# Tuning a nanobody against ribosomal protein uL24

The starting design was a 124-residue nanobody, modelled with its three binding loops (CDRs) and part of its framework lying against bacterial large ribosomal subunit protein uL24. All structures and outcomes here came from computation rather than experiment.

Target sequence: MNARLKKGDNVKVLSGKDRGKTGKIVSVDPKASRVTVEGINLLTRHQRPKKSGQKGQKIRLPAPLAVSRLMIICPHCNKPTRIGSHVNDKGVKLRSCKKCGKDI

Starting nanobody: EVQLVESGGGVVQPGRSLRLSCAASGFTSKRPTDHWVRQAPGKGLEWIGYINYSGDKYYNPSLKSLVTISRDDSTNTLYLQMNSLRAEDTAIYYCAKVSVEDTSSGPEYYDEYWGKGTLVTVSS

A model of the two together, with the target as the first chain:
């Protein structure tokens, strides 16, 4: 898994409570190597603030996932795949599907 | 110790805009995500959106057209711009810094810090 995941990619969750679920990437944090997937990893927890003036309450927050917990789903073969790369005729680096070979 | 102080709340007329600020001080943990959350009178907490460590943003879909989140890293200040305010936007607005640690059983909250909130009242 690598940081080449982008907004709009369809991904499969590989581990955790949402393992096996899929969704689209809606935000990317490359500096933290995390992404947020629509409808995935909505953590519900009792919020116990560590600062005075806050009351604990249950809230659902989107929690970004480490990119290592995700695998892109190729739009062409519809299978989870690792990402390869190549350079096209114009010198542009493109992502490719390691299973079917087509550009993602 | 991390402290978050919201400001910019007050009474505004419907249809007006308002920008809230959240000044952070103290030492933050690893790469937090900055959130805005609100609570209307008698209601539960409603998540508004966040800006992550890299500056990318994600909003509650029901609020996306009404709000903009930004951050000034040089002043360590988080902003919430709200436009075309309505009476239902009356709430206490909180900022929060949240970081997540990956564990063998999935992501867990590592640190979370919340401000005391700032009241926004939208009325004639």

Numbering runs sequentially along each chain, without an antibody scheme. CDR2 hydrogen-bonded to the target around Asp29, while acidic CDR3 residues paired with target Arg34, Arg45 and Arg69. The nanobody's framework residues Val37, Leu45 and Trp47 covered a hydrophobic strip formed by target Ile59, Leu61 and Pro62.

Each variant was made by mutating the parent sequence, meaning the best nanobody so far. Mutations were carried forward only when predicted binding improved.

## CDR2 and the surrounding loops

The first variant changed Thr33 to Tyr and Tyr50 to Trp. Thr33 had grazed target Pro64, while Tyr50 had hydrogen-bonded to target Ser27 and Thr36 and rested on Pro62. The outcome was a predicted loss of binding. Tyr33 lay against target Pro64 and Trp50 against Ser27 and Thr36, but position 50's hydrogen bonds were gone, as were those from binder Arg31 and Asn52 to the target backbone. New ones from binder Tyr53 and Asp56 apparently did not compensate.

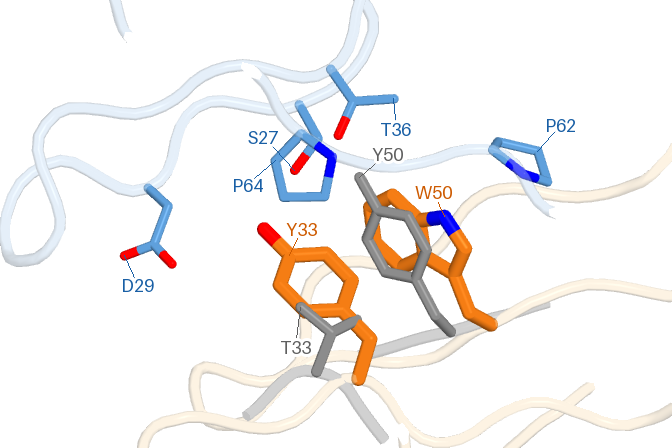
Tyr50 to Trp and Thr33 to Tyr near target Ser27, Thr36 and Pro64, with old side chains gray, new ones orange and target residues blue. Each close-up shows one of several predicted models, with close polar atoms joined by dashes; only those that persist from model to model count as bonds in the text.

Next came Arg31 to Trp, Asn52 to His, Ser54 to Glu and Asp56 to Tyr. The original residues had all hydrogen-bonded to the target backbone at Val28 or Lys31, and Asp56 had formed a salt bridge with target Lys7. With these mutations in place, predicted binding was far weaker than for the parent sequence. No reliable pose emerged, perhaps because larger side chains could not reproduce that close polar fit.

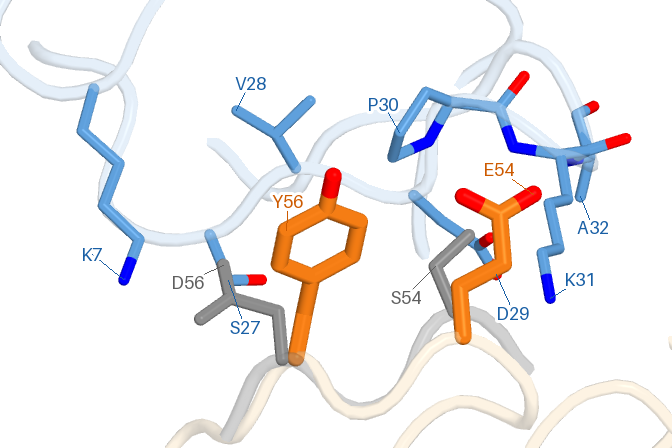
Asp56 to Tyr and Ser54 to Glu, overlaid on the parent's pose near target Lys7, Asp29 and Lys31.

Another variant combined Tyr53 to Phe, Tyr58 to Asn, Tyr109 to Asp and Tyr110 to Pro. On the target, Tyr53 had touched Asp29 and Lys31, Tyr58 had covered Val26 and Pro62, and Tyr109 had brushed Leu61; Tyr110 had no regular partner. Following these changes, the nanobody was predicted to bind far less tightly. Its placement became uncertain, and no single mutation could be blamed.

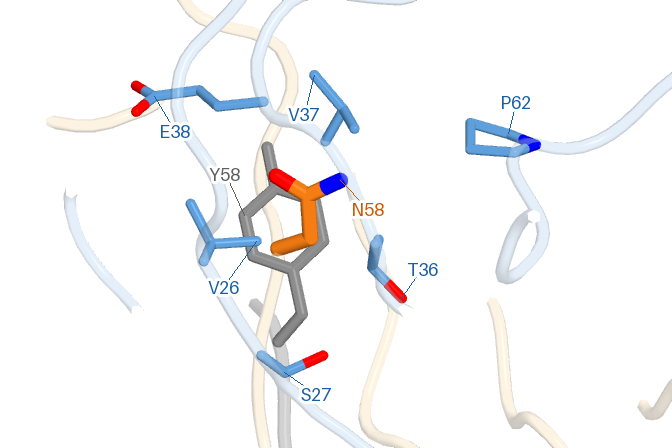
Tyr58 to Asn beside target Val26 and Pro62.

Tyr58 to Ile altered the same contact, alongside His35 to Asp, Pro107 to Ser and Glu112 to Asp. His35 had skimmed target Leu61 and Pro62, Pro107 had grazed Leu65, and Glu112 had paired with Arg45. This set greatly weakened the modelled interaction and left no dependable pose. Aspartate keeps glutamate's charge with less reach, which may have been one cost among several.

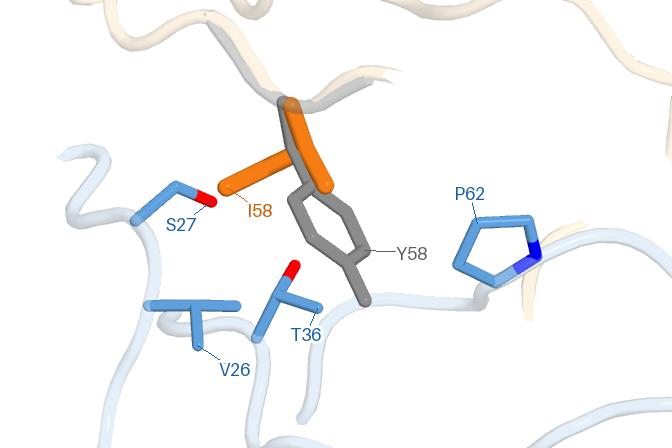
Tyr58 to Ile, overlaid on the parent's pose near target Val26 and Pro62.

Glu112 to Asp appeared again with Asn52 to Ser, Tyr58 to Glu and Tyr109 to Ile, at positions whose target partners included Arg45, Val28, Pro62 and Leu61, respectively. Engineered into the parent sequence, these mutations sharply loosened predicted binding. The geometry was unclear, though a charge at position 58 would plausibly suit its hydrophobic neighbours poorly.

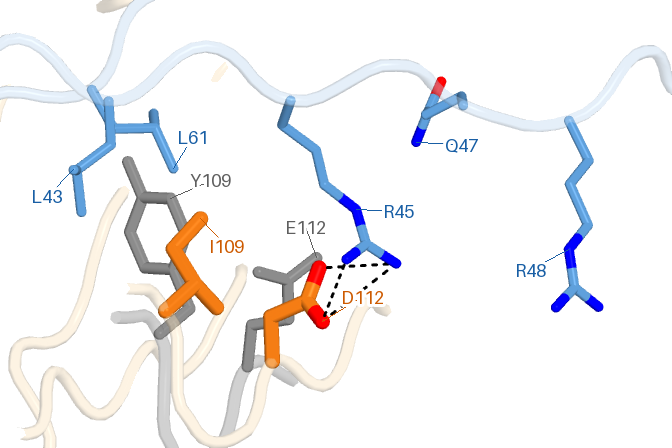
Tyr109 to Ile and Glu112 to Asp near target Leu43, Arg45 and Leu61.

Asn52 to Phe and Pro107 to Tyr put rings in place of a hydrogen-bond partner of target Val28 and a faint contact with target Leu65. In simulations, this variant was predicted to bind far less favorably than the parent sequence, with no clear placement. Phenylalanine's side chain cannot make that hydrogen bond, and removing proline may also have reshaped CDR3.

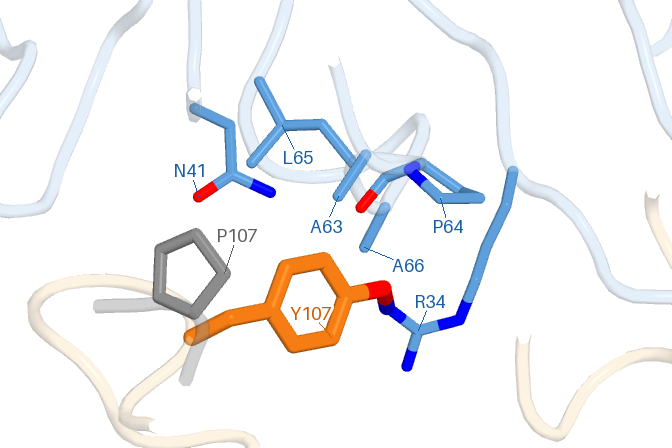
Pro107 to Tyr near target Arg34, Pro64 and Leu65.

## Charged and polar contacts in CDR3 and CDR2

Asp102 to Trp replaced a residue that had formed salt bridges with target Arg34 and Arg69. The result was a large loss of predicted binding. No trustworthy pose remained, suggesting that a bulky neutral ring was a poor substitute for a carboxylate beside these arginines.

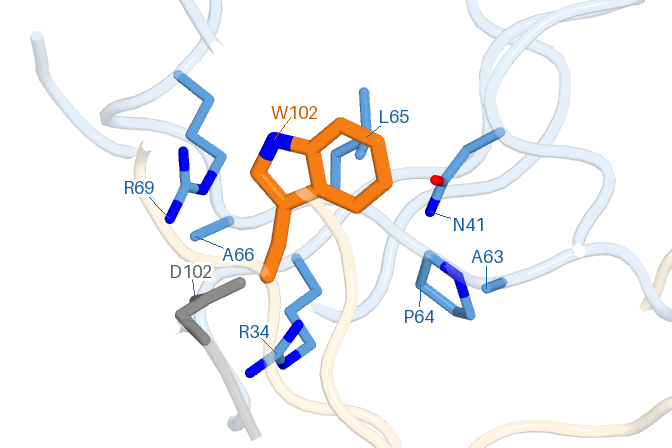
Asp102 to Trp, overlaid on the parent's pose near target Arg34 and Arg69.

Glu101 to Ser changed the adjacent acid, which had only just reached target Arg34. With serine in place, predicted binding was about the same, and the parent sequence was retained. Ser101 made no lasting contact, although binder Tyr110 gained a hydrogen bond to the backbone of target Pro64. An acid without a firm partner seemed dispensable.

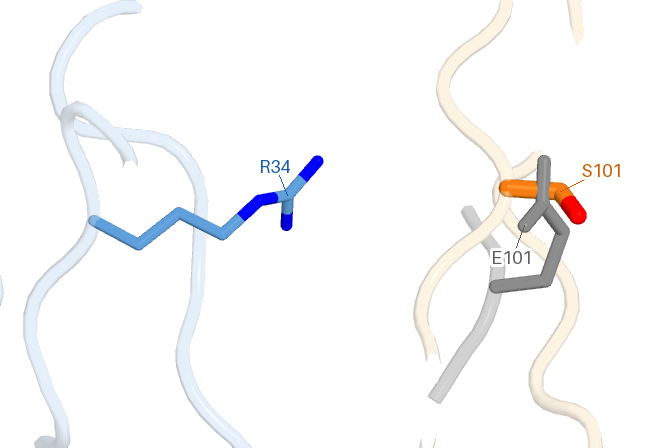
Glu101 to Ser beside target Arg34.

Ser54 to Arg was paired with Tyr58 to Leu. Ser54 had hydrogen-bonded to target Asp29 and the backbone of Lys31, while Tyr58 had lain on target Val26 and Pro62. After these mutations, the nanobody was expected to bind much less tightly. It could not be placed reliably; arginine might complement target Asp29 in charge yet be too long for serine's niche.

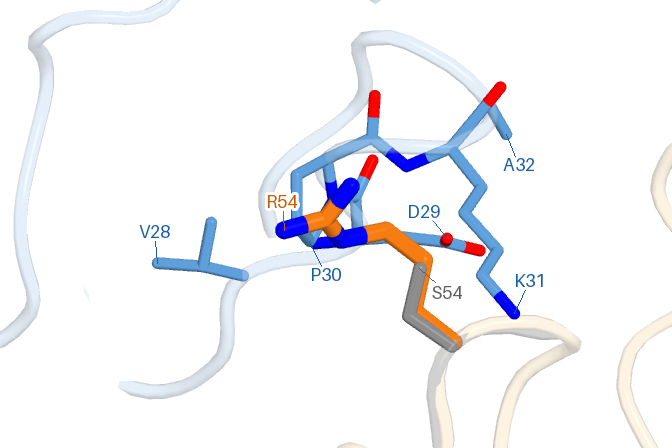
Ser54 to Arg, overlaid on the parent's pose near target Asp29 and Lys31.

Asn52 to Trp, on its own, replaced the amide that had bonded to the backbone of target Val28 and leaned on Asp29. This mutation greatly weakened the computed interaction. With no convincing pose, the likely explanation was crowding, the missing hydrogen bond, or both.

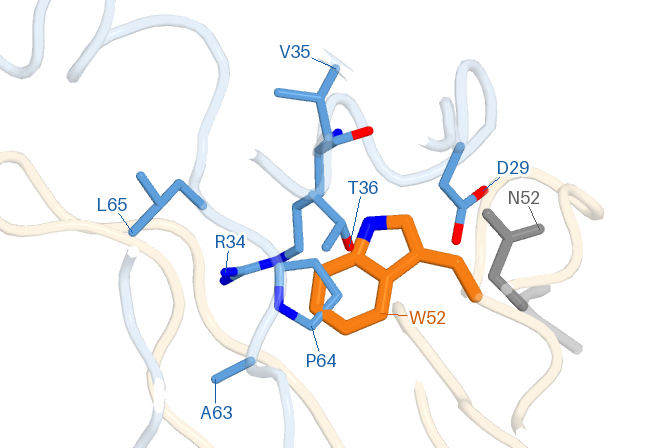
Asn52 to Trp, overlaid on the parent's pose near target Asp29, Arg34 and Thr36.

Asp102 to Ile revisited the partner of target Arg34 and Arg69. Built into the parent sequence, it severely loosened predicted binding and left the pose uncertain. Since isoleucine fared like the much larger tryptophan, lost charge was a likelier common cause than size.

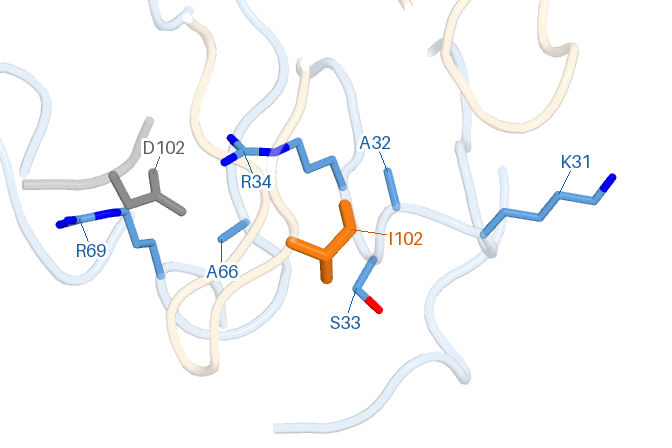
Asp102 to Ile, overlaid on the parent's pose near target Arg34 and Arg69.

Asp102 to Asn came with Tyr53 to Ala, Tyr58 to Arg and Gly106 to Phe. Besides those salt bridges, this affected the tyrosines' packing against target Lys31, Val26 and Pro62, and glycine's light touch on Arg69. The variant was computed to bind far less favorably and had no well-defined pose. That fitted a need for charge at position 102, though the accompanying mutations clouded the comparison.

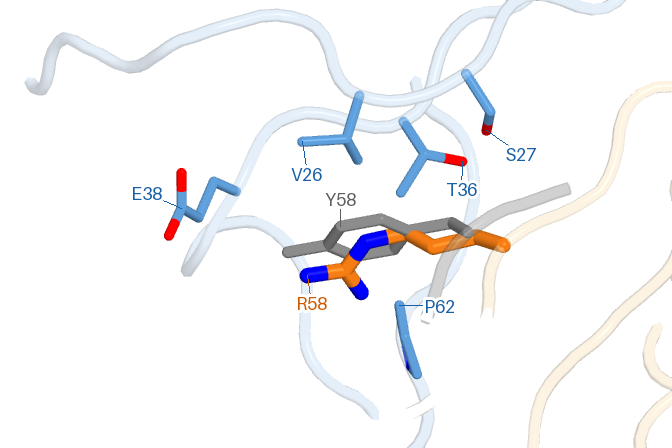
Tyr58 to Arg near target Val26, Glu38 and Pro62.

His35 to Tyr and Ser54 to Gly changed a marginal neighbour of target Leu61 and Pro62 and the serine bonded to target Asp29 and Lys31. The outcome was a steep drop in predicted binding, without a credible pose. Losing serine's hydroxyl could have contributed, as could extra bulk at position 35.

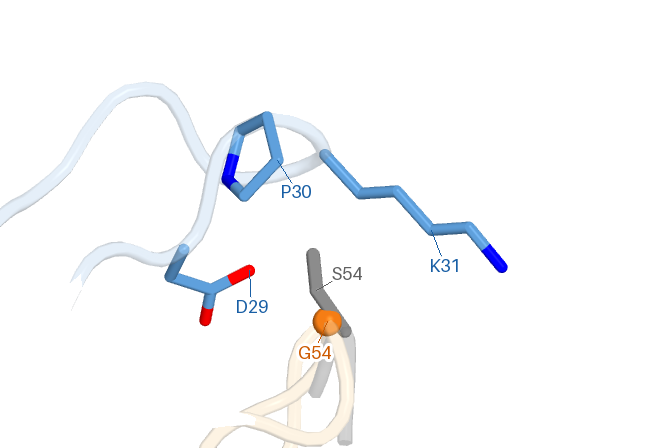
Ser54 to Gly, overlaid on the parent's pose near target Asp29 and Lys31.

Asp56 to Asn and Tyr110 to Arg altered the partner of target Lys7 and a tyrosine without a consistent contact. With both in place, predicted binding was far weaker than for the parent sequence, still the starting design. The pose was unresolved, but both mutations made the binder more positive, which probably suited this basic surface poorly.

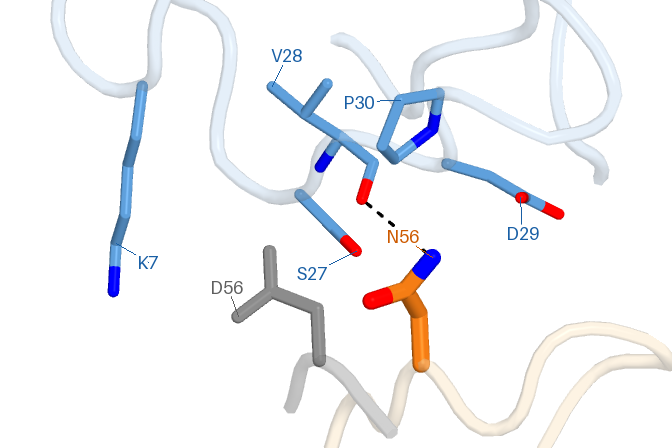
Asp56 to Asn near target Lys7, Ser27 and Val28.

## The CDR2 tyrosines and the flanks of CDR3

Tyr53 to Ser replaced a residue whose ring had rested on target Lys31 and whose backbone had bonded to target Asp29. Following this mutation, the nanobody was predicted to bind more tightly, and it became the parent sequence. Ser53 kept the backbone bond and added a side-chain hydrogen bond to the same aspartate. Its short reach probably positioned the hydroxyl well for that carboxylate.

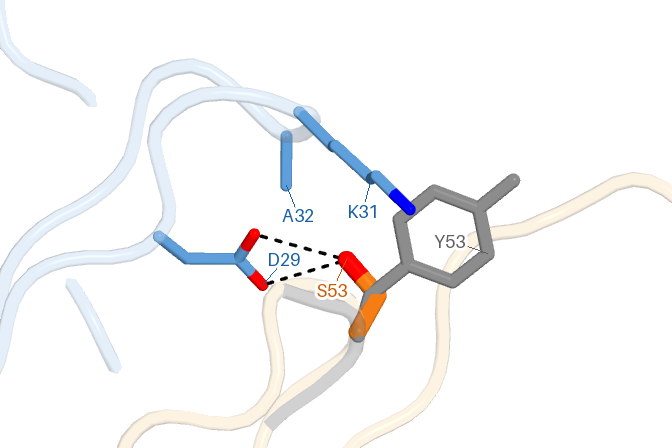
Tyr53 to Ser beside target Asp29 and Lys31.

The new parent received Tyr50 to Val, Ser104 to Gly, Pro107 to Glu and Tyr109 to Ile. Tyr50 had bonded to target Ser27 and Thr36 and touched Pro62, Pro107 had grazed target Arg34, and the others had lacked stable partners. Together, the mutations strengthened the modelled interaction, and all were kept. None of the new residues held a steady contact, though binder His35 now settled against target Pro62. The contacts did not readily explain the gain, but Tyr50's hydrogen bonds were evidently dispensable in this combination.

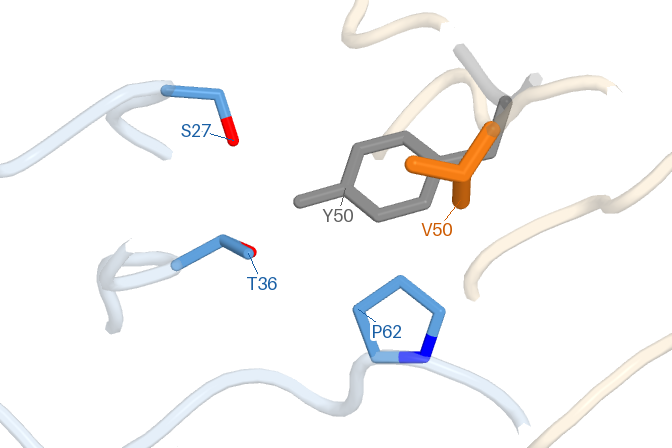
Tyr50 to Val near target Ser27, Thr36 and Pro62.

Glu101 to Arg and Tyr113 to Ile changed two residues with no persistent target contact at this stage. Introduced into the parent sequence, they tightened predicted binding and were carried forward. Neither replacement engaged the target consistently, so the effect may have been indirect, perhaps through the shape of CDR3.

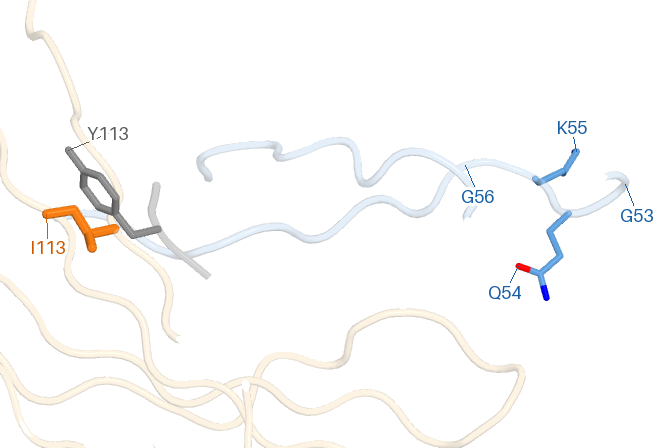
Tyr113 to Ile with target Gln54 and Lys55.

Tyr58 to Asn, now alone, replaced the ring lying on target Val26 and Pro62. In simulations, this variant was predicted to bind less favorably than the parent sequence and was set aside. Asn58 still reached Val26 but not Pro62, and binder Trp47 lost its contact with target Ile59. A broad ring probably spanned this patch better, consistent with the earlier losses in variants that replaced it.

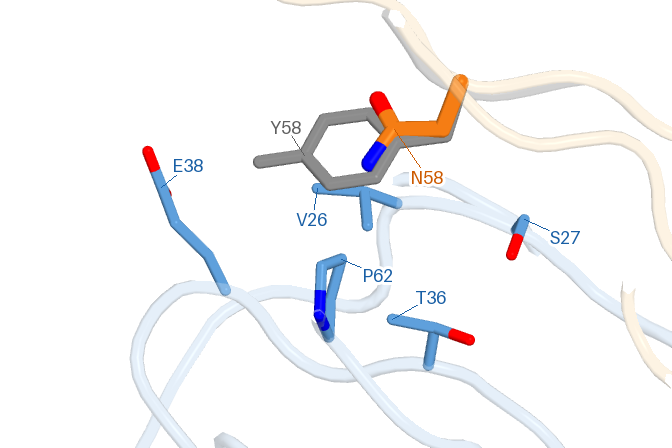
Tyr58 to Asn near target Val26, Thr36 and Pro62.

Ser53 to Thr was combined with Asp56 to Tyr, Gly106 to Tyr and Glu108 to Asp. On the target, Ser53 had bonded to Asp29, Asp56 had paired with Lys7, and Glu108 by now bridged Arg34 and Arg69; Gly106 had no regular partner. The outcome was a large predicted loss of binding. Asp108 kept both salt bridges and Tyr106 brushed target Arg69. Thr53 touched target Lys31 but lost the side-chain bond to Asp29, while Tyr56 traded its salt bridge and backbone hydrogen bond for packing against target Val28 and Pro30. Those polar losses in CDR2 were a plausible cause.

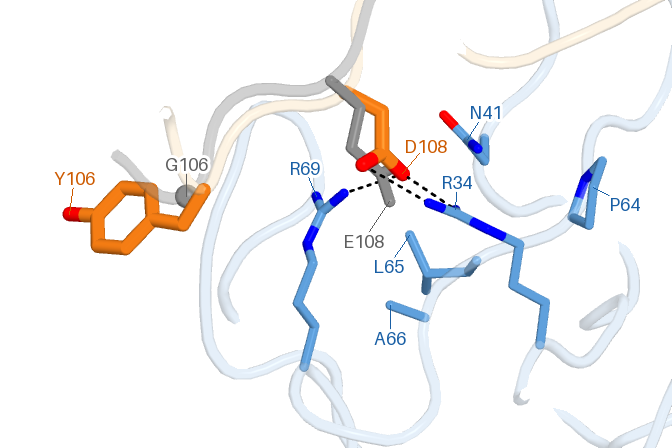
Glu108 to Asp and Gly106 to Tyr near target Arg34 and Arg69.

## The whole interface

The best design carried Tyr50 to Val, Tyr53 to Ser, Glu101 to Arg, Ser104 to Gly, Pro107 to Glu, Tyr109 to Ile and Tyr113 to Ile. Its predicted binding was far better than the starting design's, with a confidently modelled interface.

Final nanobody: EVQLVESGGGVVQPGRSLRLSCAASGFTSKRPTDHWVRQAPGKGLEWIGVINSSGDKYYNPSLKSLVTISRDDSTNTLYLQMNSLRAEDTAIYYCAKVSVRDTGSGEEIYDEIWGKGTLVTVSS

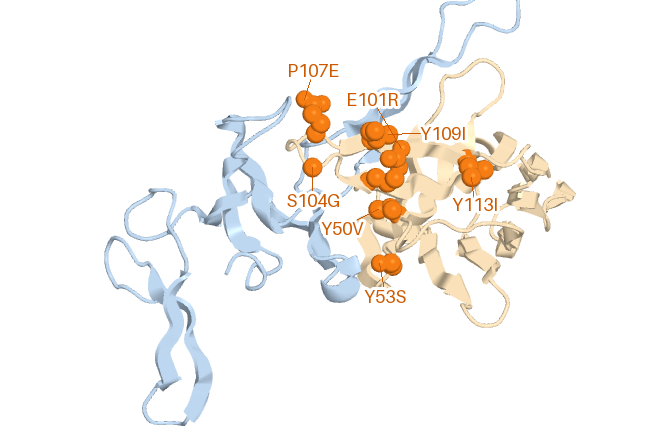
The final complex, with the target pale blue, the binder pale orange and side chains that differ from the start as orange spheres.

The predictions favored a compact, polar CDR2 around target Asp29, with asparagine at binder position 52 and serines at 53 and 54. They also favored acids facing the target's basic residues: binder Asp56 with Lys7, Asp102 with Arg34, Glu108 with Arg34 and Arg69, and Glu112 with Arg45. Single mutations supported positions 52, 53 and 102; the rest relied on contacts and combined changes.

For packing, the predictions favored binder Tyr58 over target Val26 and Pro62. The best model also placed binder Tyr110 against target Leu43 and Ala63, and the unmutated framework residues Val37, Leu45, Trp47 and Trp114 around target Ile59. The clearest changes to avoid were a bulky ring at binder position 52, a hydrophobic residue at 102 and a small polar replacement for the ring at 58. Positions with little direct contact, such as 101, 104 and 113, appeared to leave more room for change.